Lessons from a minibinder for an ArnR1-like winged helix protein

A tryptophan offers its broad ring at a mostly helical site on the target, an ArnR1-like winged helix-turn-helix domain-containing protein from Sulfuracidifex. The site also holds tyrosines, aliphatic side chains and charges of both signs.

Target sequence: MNRCRHDIVMDILISIKNGRRKITEICTSSNLPVDRGKKILDEMCRQGLVLNVNGEFRLSSKGYSWLEIYNMVEQYLTGGDEV

Starting binder, 94 residues: QREGFLDTIIDLIDRAKDRAEDLDEDAREFLERKARRLKREAKRLKRAVERGKFTEEDKERLRAVARNLMVYESALYDIKKNGSDPEDYYPWFN

Structure prediction before any mutation:
Amino acid sequence: MNRCRHDIVMDILISIKNGRRKITEICTSSNLPVDRGKKILDEMCRQGLVLNVNGEFRLSSKGYSWLEIYNMVEQYLTGGDEV
Amino acid sequence: QREGFLDTIIDLIDRAKDRAEDLDEDAREFLERKARRLKREAKRLKRAVERGKFTEEDKERLRAVARNLMVYESALYDIKKNGSDPEDYYPWFN
């Protein structure tokens, strides 16, 4: 099972949406070593997807918008595909 | 329309493309190629929905379109704000 970079980013966003806020919780939920997760989270902060407040990560409005796209797709695939 | 969801995705791609207009030629061409690819795939998926032939592979392709659109947005932001090299985003697509 091989995750590409954007799959990892989505796992991180989902983890934070589900209430994980500290790097260890996020990395555990995303199946990442802490050193790698920290680098990825730092890049996501630079890209404006997440906010880092003294080591506690929150979704930005952009991060929520990206999750909205993902949730729309998942909802469409499960709810609108009844045939 | 029952395929209106794919129209929404196509519109998001078009809006993202519009935001790339002010980039220098090389960066703009890179992102335009990615936007064209995403739009073609979204239109293919829309046609599959219209014909009632939306397969398991098509579901994965739609998920991939969503992921690549998010990568597009990040690349656009970073190029505009930081002057990043478009080639740094090759591993993020697909």
């Amino acid at each position: 099972m091989n995750r590409c970079r954007h799959d990892i980013v989505m796992d991180i966003l989902i983890s934070i949406k589900n209430g994980r806020r500290k790097i260890t919780e996020i990395c555990t939920s995303s199946n990442l070593p802490v050193d790698r997760g920290k680098k990825i989270l730092d890049e996501m902060c630079r890209q404006g997807l997440v906010l880092n407040v003294n080591g506690e990560f929150r979704l930005s409005s952009k991060g929520y918008s990206w999750l909205e796209i993902y949730n729309m797709v998942e909802q469409y695939l499960t709810g609108g595909d009844e045939v | 329309q029952r395929e209106g969801f794919l129209d929404t995705i196509i519109d998001l791609i078009d809006r993202a493309k519009d935001r790339a207009e002010d980039l220098d030629e090389d960066a703009r061409e890179f992102l335009e190629r990615k936007a064209r690819r995403l739009k073609r795939e979204a239109k293919r998926l829309k046609r599959a929905v219209e014909r009632g032939k939306f397969t398991e592979e098509d579901k994965e392709r739609l998920r991939a379109v969503a992921r690549n659109l998010m990568v597009y947005e990040s690349a656009l932001y970073d190029i505009k704000k930081n002057g990043s090299d478009p080639e740094d985003y090759y591993p993020w697509f697909n």

The structures here are computed, as is every verdict on whether a mutation helps, harms or leaves binding alone; nothing is measured. Each trial mutates the best design so far, called the parent. Mutated residues always belong to the binder, and the partners they touch belong to the target.

Q: Binder Phe5, in the first helix, rests against target Met72, Val73 and Tyr76, while Val71, in the third, meets His6. What follows from Phe5 to Val with Val71 to Leu?

A: Predicted binding is about the same, and the parent stays. Val5 loses Val73 but keeps Met72 and Tyr76, and Leu71 leaves His6. Binder Thr8 now reaches Met72, which may partly compensate.

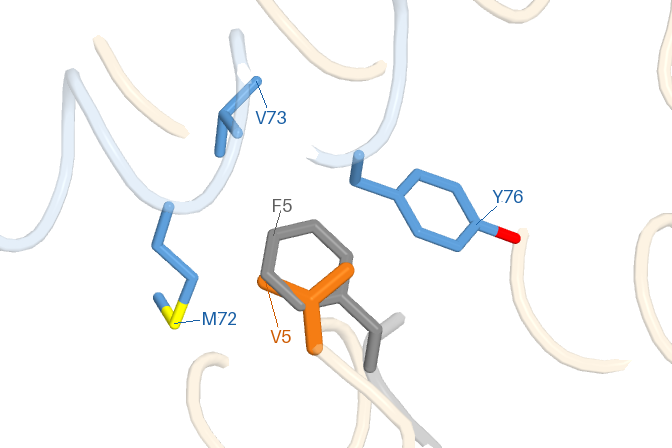
Phe5 to Val, with the old side chain gray, the new one orange, and target Met72, Val73 and Tyr76 blue. Each close-up shows one of several predicted models, with close polar atoms joined by dashes; the text counts only contacts that most of the models share.

Q: In the third helix, Met70 contacts target Met10, Trp66 and Tyr70, and Glu73 also leans on Trp66. What about Met70 to Gly with Glu73 to Lys?

A: The prediction hardly moves, so neither is kept. Gly70 only grazes Trp66, and Lys73 brushes Ser65 and Ile69. New packing of binder Ala66 and Leu69 against target Ile69 may offset the lost contacts.

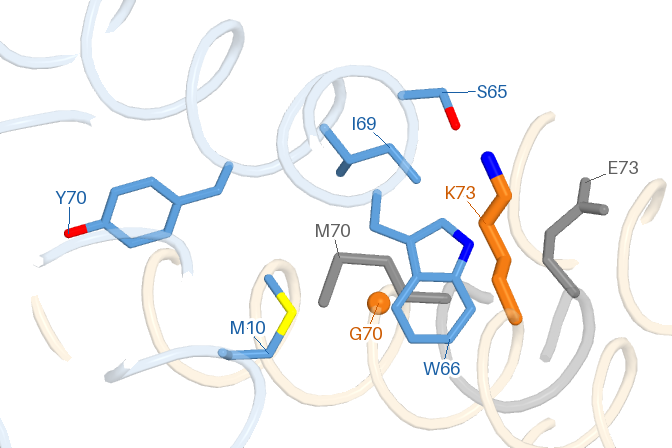
Met70 to Gly and Glu73 to Lys, with target Met10, Ser65, Trp66, Ile69 and Tyr70.

Q: Loop residue Phe54 and third-helix Leu62 and Arg63 all touch target Leu77. Leu62 also meets Val73 and Tyr76, Arg63 forms a salt bridge with Glu74, and Ala66 skims Ile69 and Val73. How do Phe54 to Val, Leu62 to Tyr, Arg63 to Gln and Ala66 to Ser fare?

A: They bring a predicted loss. The variant cannot be placed reliably on the target, so its contacts are unknown. Disturbed packing around Leu77 is one plausible cause.

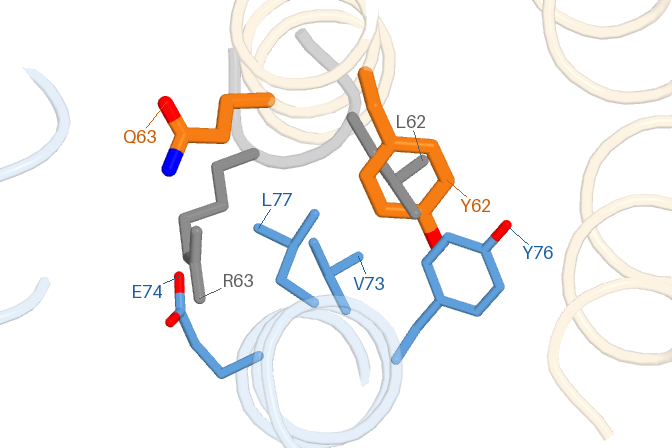
Leu62 to Tyr and Arg63 to Gln beside target Val73, Glu74, Tyr76 and Leu77.

Q: Suppose Arg63 to Tyr replaces the partner of target Glu74, while Ala66 to Leu adds bulk near Ile69 and Val73. What then?

A: The pair is computed to be unfavorable, with no dependable binding geometry. Tyrosine cannot supply arginine's positive charge, though the leucine may share the blame.

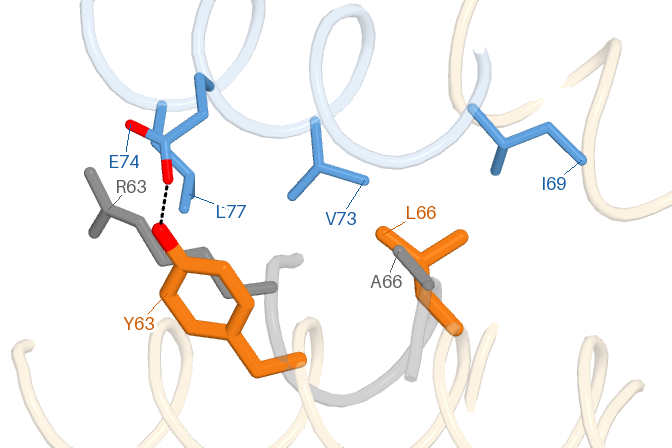
Arg63 to Tyr and Ala66 to Leu, with target Ile69, Val73, Glu74 and Leu77.

Q: A turn along from Arg63 and its bridge to Glu74, binder Arg67 touches target His6 and pairs with Asp7. What do Arg63 to Asn and Arg67 to Asn do?

A: This variant is a poorer predicted binder, and its placement is uncertain. Short, neutral asparagines probably cannot stand in for long cations facing acidic residues.

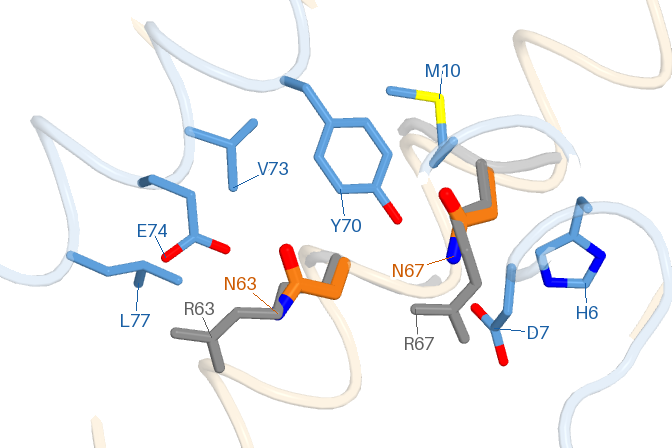
Arg63 to Asn and Arg67 to Asn, laid onto the parent's pose near target His6, Asp7, Glu74 and Leu77.

Q: What if Phe5 to Ser, facing target Met72, Val73 and Tyr76, accompanies Arg67 to Lys, facing His6 and Asp7?

A: Together they are predicted to impair binding, and no trustworthy complex emerges. Lysine preserves the charge, so suspicion falls more on a small polar serine against a hydrophobic patch.

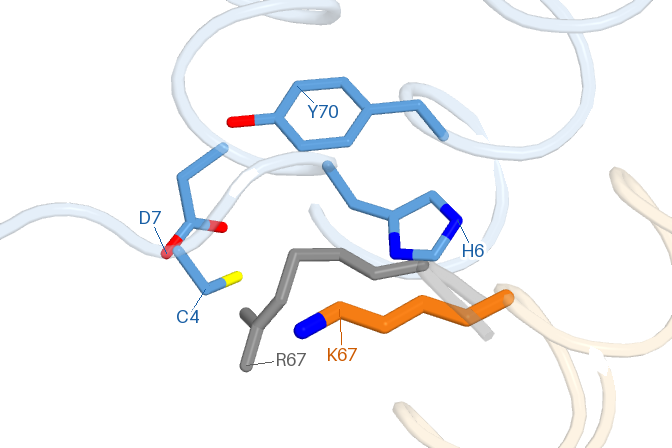
Arg67 to Lys with target Cys4, His6, Asp7 and Tyr70.

Q: Phe5 to Tyr adds a hydroxyl at that same patch, and Arg63 to Ile puts a branched hydrocarbon by target Glu74 and Leu77. How does this compare?

A: It is inferior by the score, without a reliable pose. The missing salt bridge could explain this, but the hydroxyl's effect cannot be separated.

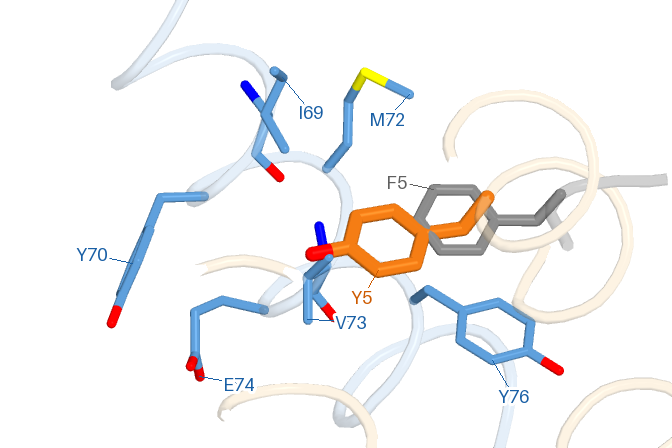
Phe5 to Tyr, overlaid on the parent's pose near target Met72, Val73 and Tyr76.

Q: Now take Phe5 to Met, at the target's Met72 patch, and Phe54 to Tyr, in the loop touching Leu77. What happens?

A: Predicted binding is essentially unchanged, and the parent is retained. Met5 holds Met72 and Tyr76, while Tyr54 shifts to Tyr76. As with valine, a nonaromatic hydrophobe seems adequate at position 5.

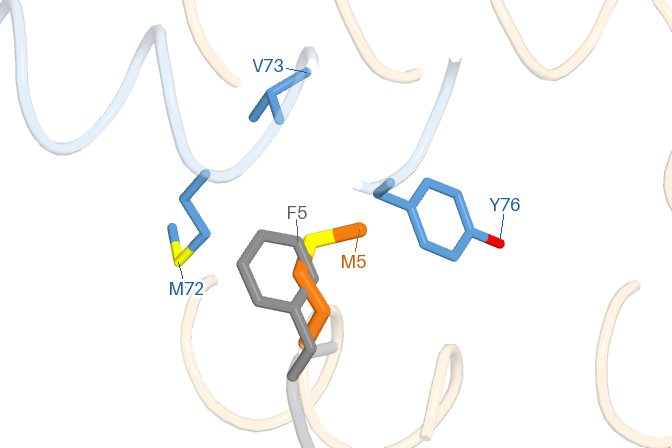
Phe5 to Met beside target Met72, Val73 and Tyr76.

Q: Leu62 lies against target Val73, Tyr76 and Leu77, next to the Arg63 bridge to Glu74. What comes of Leu62 to Gln with Arg63 to Met?

A: The result is a predicted loss, with no settled placement. Putting a polar group against hydrophobes and an uncharged one against an acid likely mismatches both surfaces.

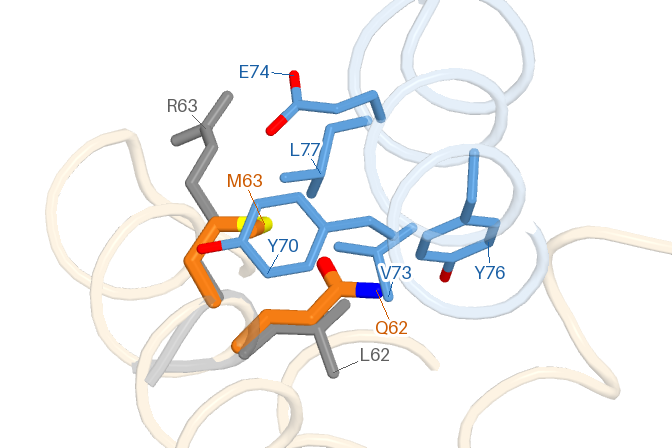
Leu62 to Gln and Arg63 to Met, superimposed on the parent's pose by target Val73, Glu74, Tyr76 and Leu77.

Q: Leu62 to Phe brings a ring to those hydrophobes, while Tyr77 to Ser removes a third-helix ring from target Gln47. Which way does this go?

A: The combination is computed to be unfavorable, and its contacts cannot be read reliably. Crowding at position 62 or lost packing at 77 could be responsible.

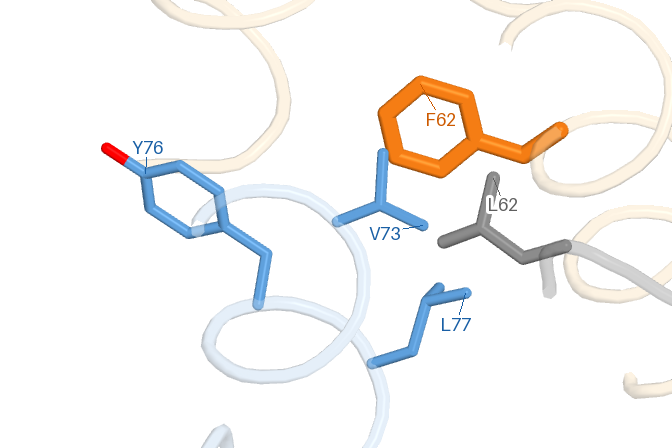
Leu62 to Phe with target Val73, Tyr76 and Leu77.

Q: Phe5 to Met returns at the Met72 patch, now with Glu73 to Ile against target Trp66. What should we expect?

A: We get a poorer predicted binder of uncertain pose. Met5 is tolerated alongside Tyr54, which points tentatively to Ile73. Position 73 may prefer a polar side chain, or its helix may dislike beta branching.

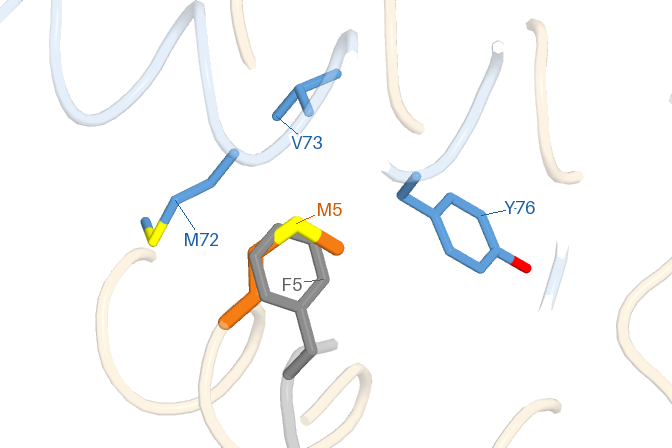
Phe5 to Met against target Met72, Val73 and Tyr76.

Q: First-helix Leu12 contacts target Ile69, Lys17 has no steady partner, and second-helix Val49 grazes Tyr76. Loop residue Trp92 meets Arg5 and Val9 and makes a backbone hydrogen bond with His6. What of Leu12 to Ser, Lys17 to Ile, Val49 to Pro and Trp92 to Phe?

A: The set is predicted to impair binding and yields no convincing complex. Proline may disrupt its helix, and the smaller residues at 12 and 92 may sacrifice packing.

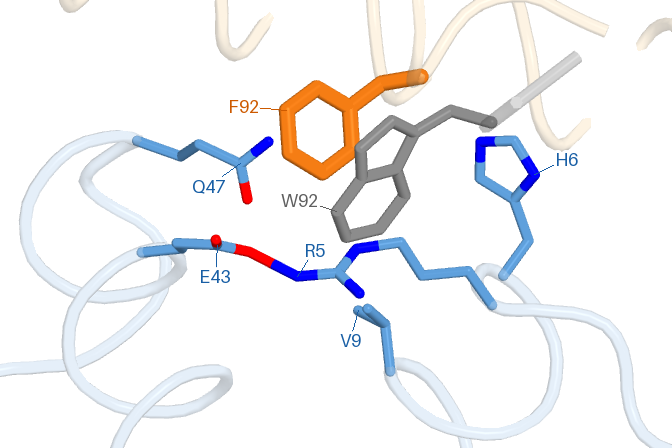
Trp92 to Phe among target Arg5, His6, Val9, Glu43 and Gln47.

Q: Third-helix Lys59 leans on target Leu77, Arg63 and Arg67 pair with Glu74 and Asp7, and Trp92 lies on Arg5 and Val9. How do Lys59 to Ala, Arg63 to Gln, Arg67 to Leu and Trp92 to Tyr perform?

A: They are inferior by the score, so the starting design remains the parent. The pose is unresolved, but losing positive charge opposite the target's acids is a likely contributor.

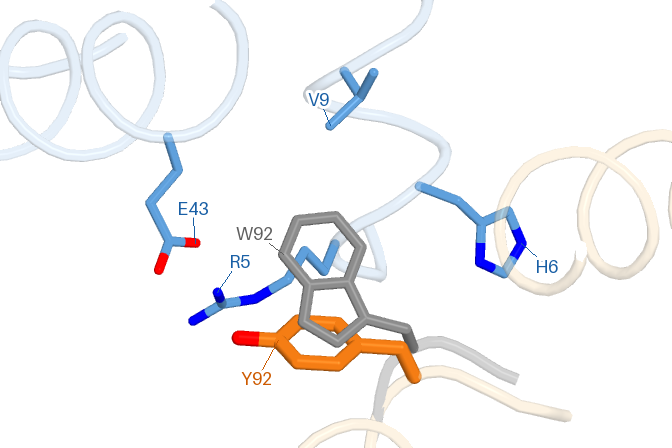
Trp92 to Tyr, placed on the parent's pose with target Arg5, His6, Val9 and Glu43.

Q: In the third helix, Asn68 has no steady partner and Ser74 touches target Gln47. What results from Asn68 to Gln with Ser74 to Gly?

A: There is a predicted gain, and this becomes the parent. Gln68 only brushes His6, and Gly74 Gln47, so their own contacts explain little. Binder Leu69 now meets Trp66, and Met70 reaches Val9 and Leu49, suggesting that the helix settles differently.

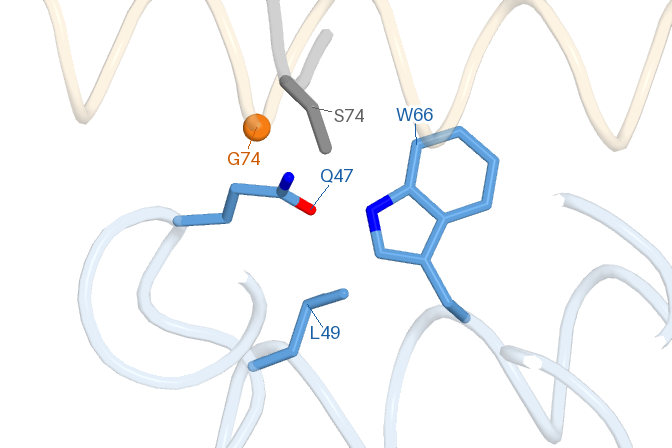
Ser74 to Gly near target Gln47, Leu49 and Trp66.

Q: In this parent, Arg67 touches target His6 and Tyr70 and bridges to Asp7, while Met70 contacts Val9, Met10, Leu49 and Trp66. What about Arg67 to Lys with Met70 to Val?

A: The predicted gain is large, and both mutations carry forward. Lys67 keeps arginine's partners and adds packing against Asp7 and Met10, while Val70 retains Leu49 and Trp66. Compact valine may leave room for lysine at Met10. Since Lys67 also appears in a predicted loss with Ser5, context seems to matter, and neither mutation earns sole credit.

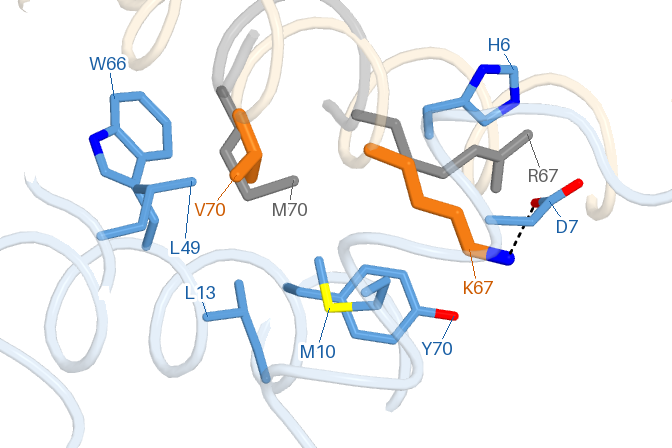
Arg67 to Lys and Met70 to Val, with target His6, Asp7, Met10, Leu49, Trp66 and Tyr70.

Q: Loop residue Arg2 rests on target Tyr76, Ala66 scarcely reaches Tyr70 and Val73, Glu73 lies against Trp66, and loop residue Pro91 has no steady contact. What do Arg2 to Lys, Ala66 to Phe, Glu73 to Asp and Pro91 to Asp bring?

A: They are predicted to improve binding, and all are kept. Phe66 nestles among target Met10, Trp66, Ile69, Tyr70 and Val73. Asp73 forms a salt bridge with Lys62 and a hydrogen bond with Trp66, Lys2 adds a backbone hydrogen bond with Tyr76, and Asp91 merely grazes Arg5. Filling hydrophobic space and pairing polar groups probably both help, though neither is isolated. The earlier serine and leucine at position 66 come with the loss of Arg63, so they are no clean comparison.

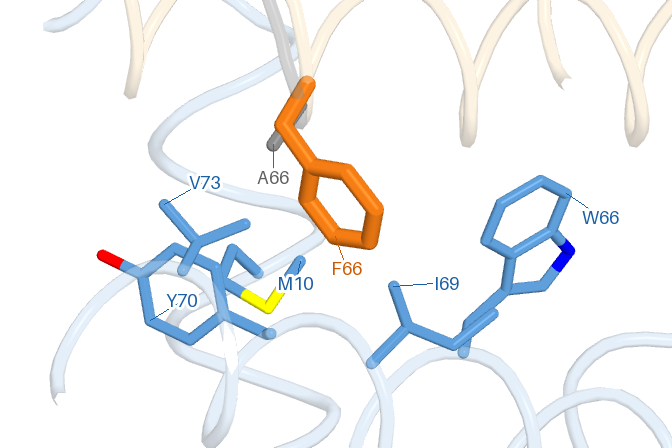
Ala66 to Phe among target Met10, Trp66, Ile69, Tyr70 and Val73.

This design is the best overall and a far better predicted binder than the start. It carries Lys2, Phe66, Lys67, Gln68, Val70, Asp73, Gly74 and Asp91.

Final sequence: QKEGFLDTIIDLIDRAKDRAEDLDEDAREFLERKARRLKREAKRLKRAVERGKFTEEDKERLRAVFKQLVVYDGALYDIKKNGSDPEDYYDWFN

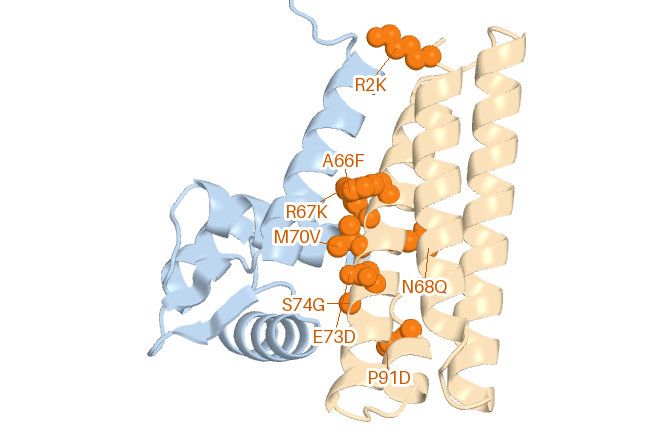
The whole final complex, with the target pale blue, the binder pale orange and side chains that differ from the start as orange spheres.

What does this target want? The predictions favor a binder whose third helix carries the interface, with a hydrophobic middle: Leu62 against target Tyr76 and Leu77, an aromatic ring at 66 between Met10 and Val73, and compact valine at 70 against Leu49 and Trp66. A hydrophobe at binder position 5 covers Met72 and Tyr76, and glycine at 74, paired with Gln68, may help the helix sit well.

Around that middle, they favor complementary charges: binder Arg63 for target Glu74, Lys67 for Asp7, and Asp73 for Lys62. They argue against removing the positive charge at 63 or 67, replacing Leu62, Tyr77 or Trp92, or placing a hydroxyl at 5, isoleucine at 73 or proline within a helix. Every trial combines mutations, so each of these preferences remains an inference.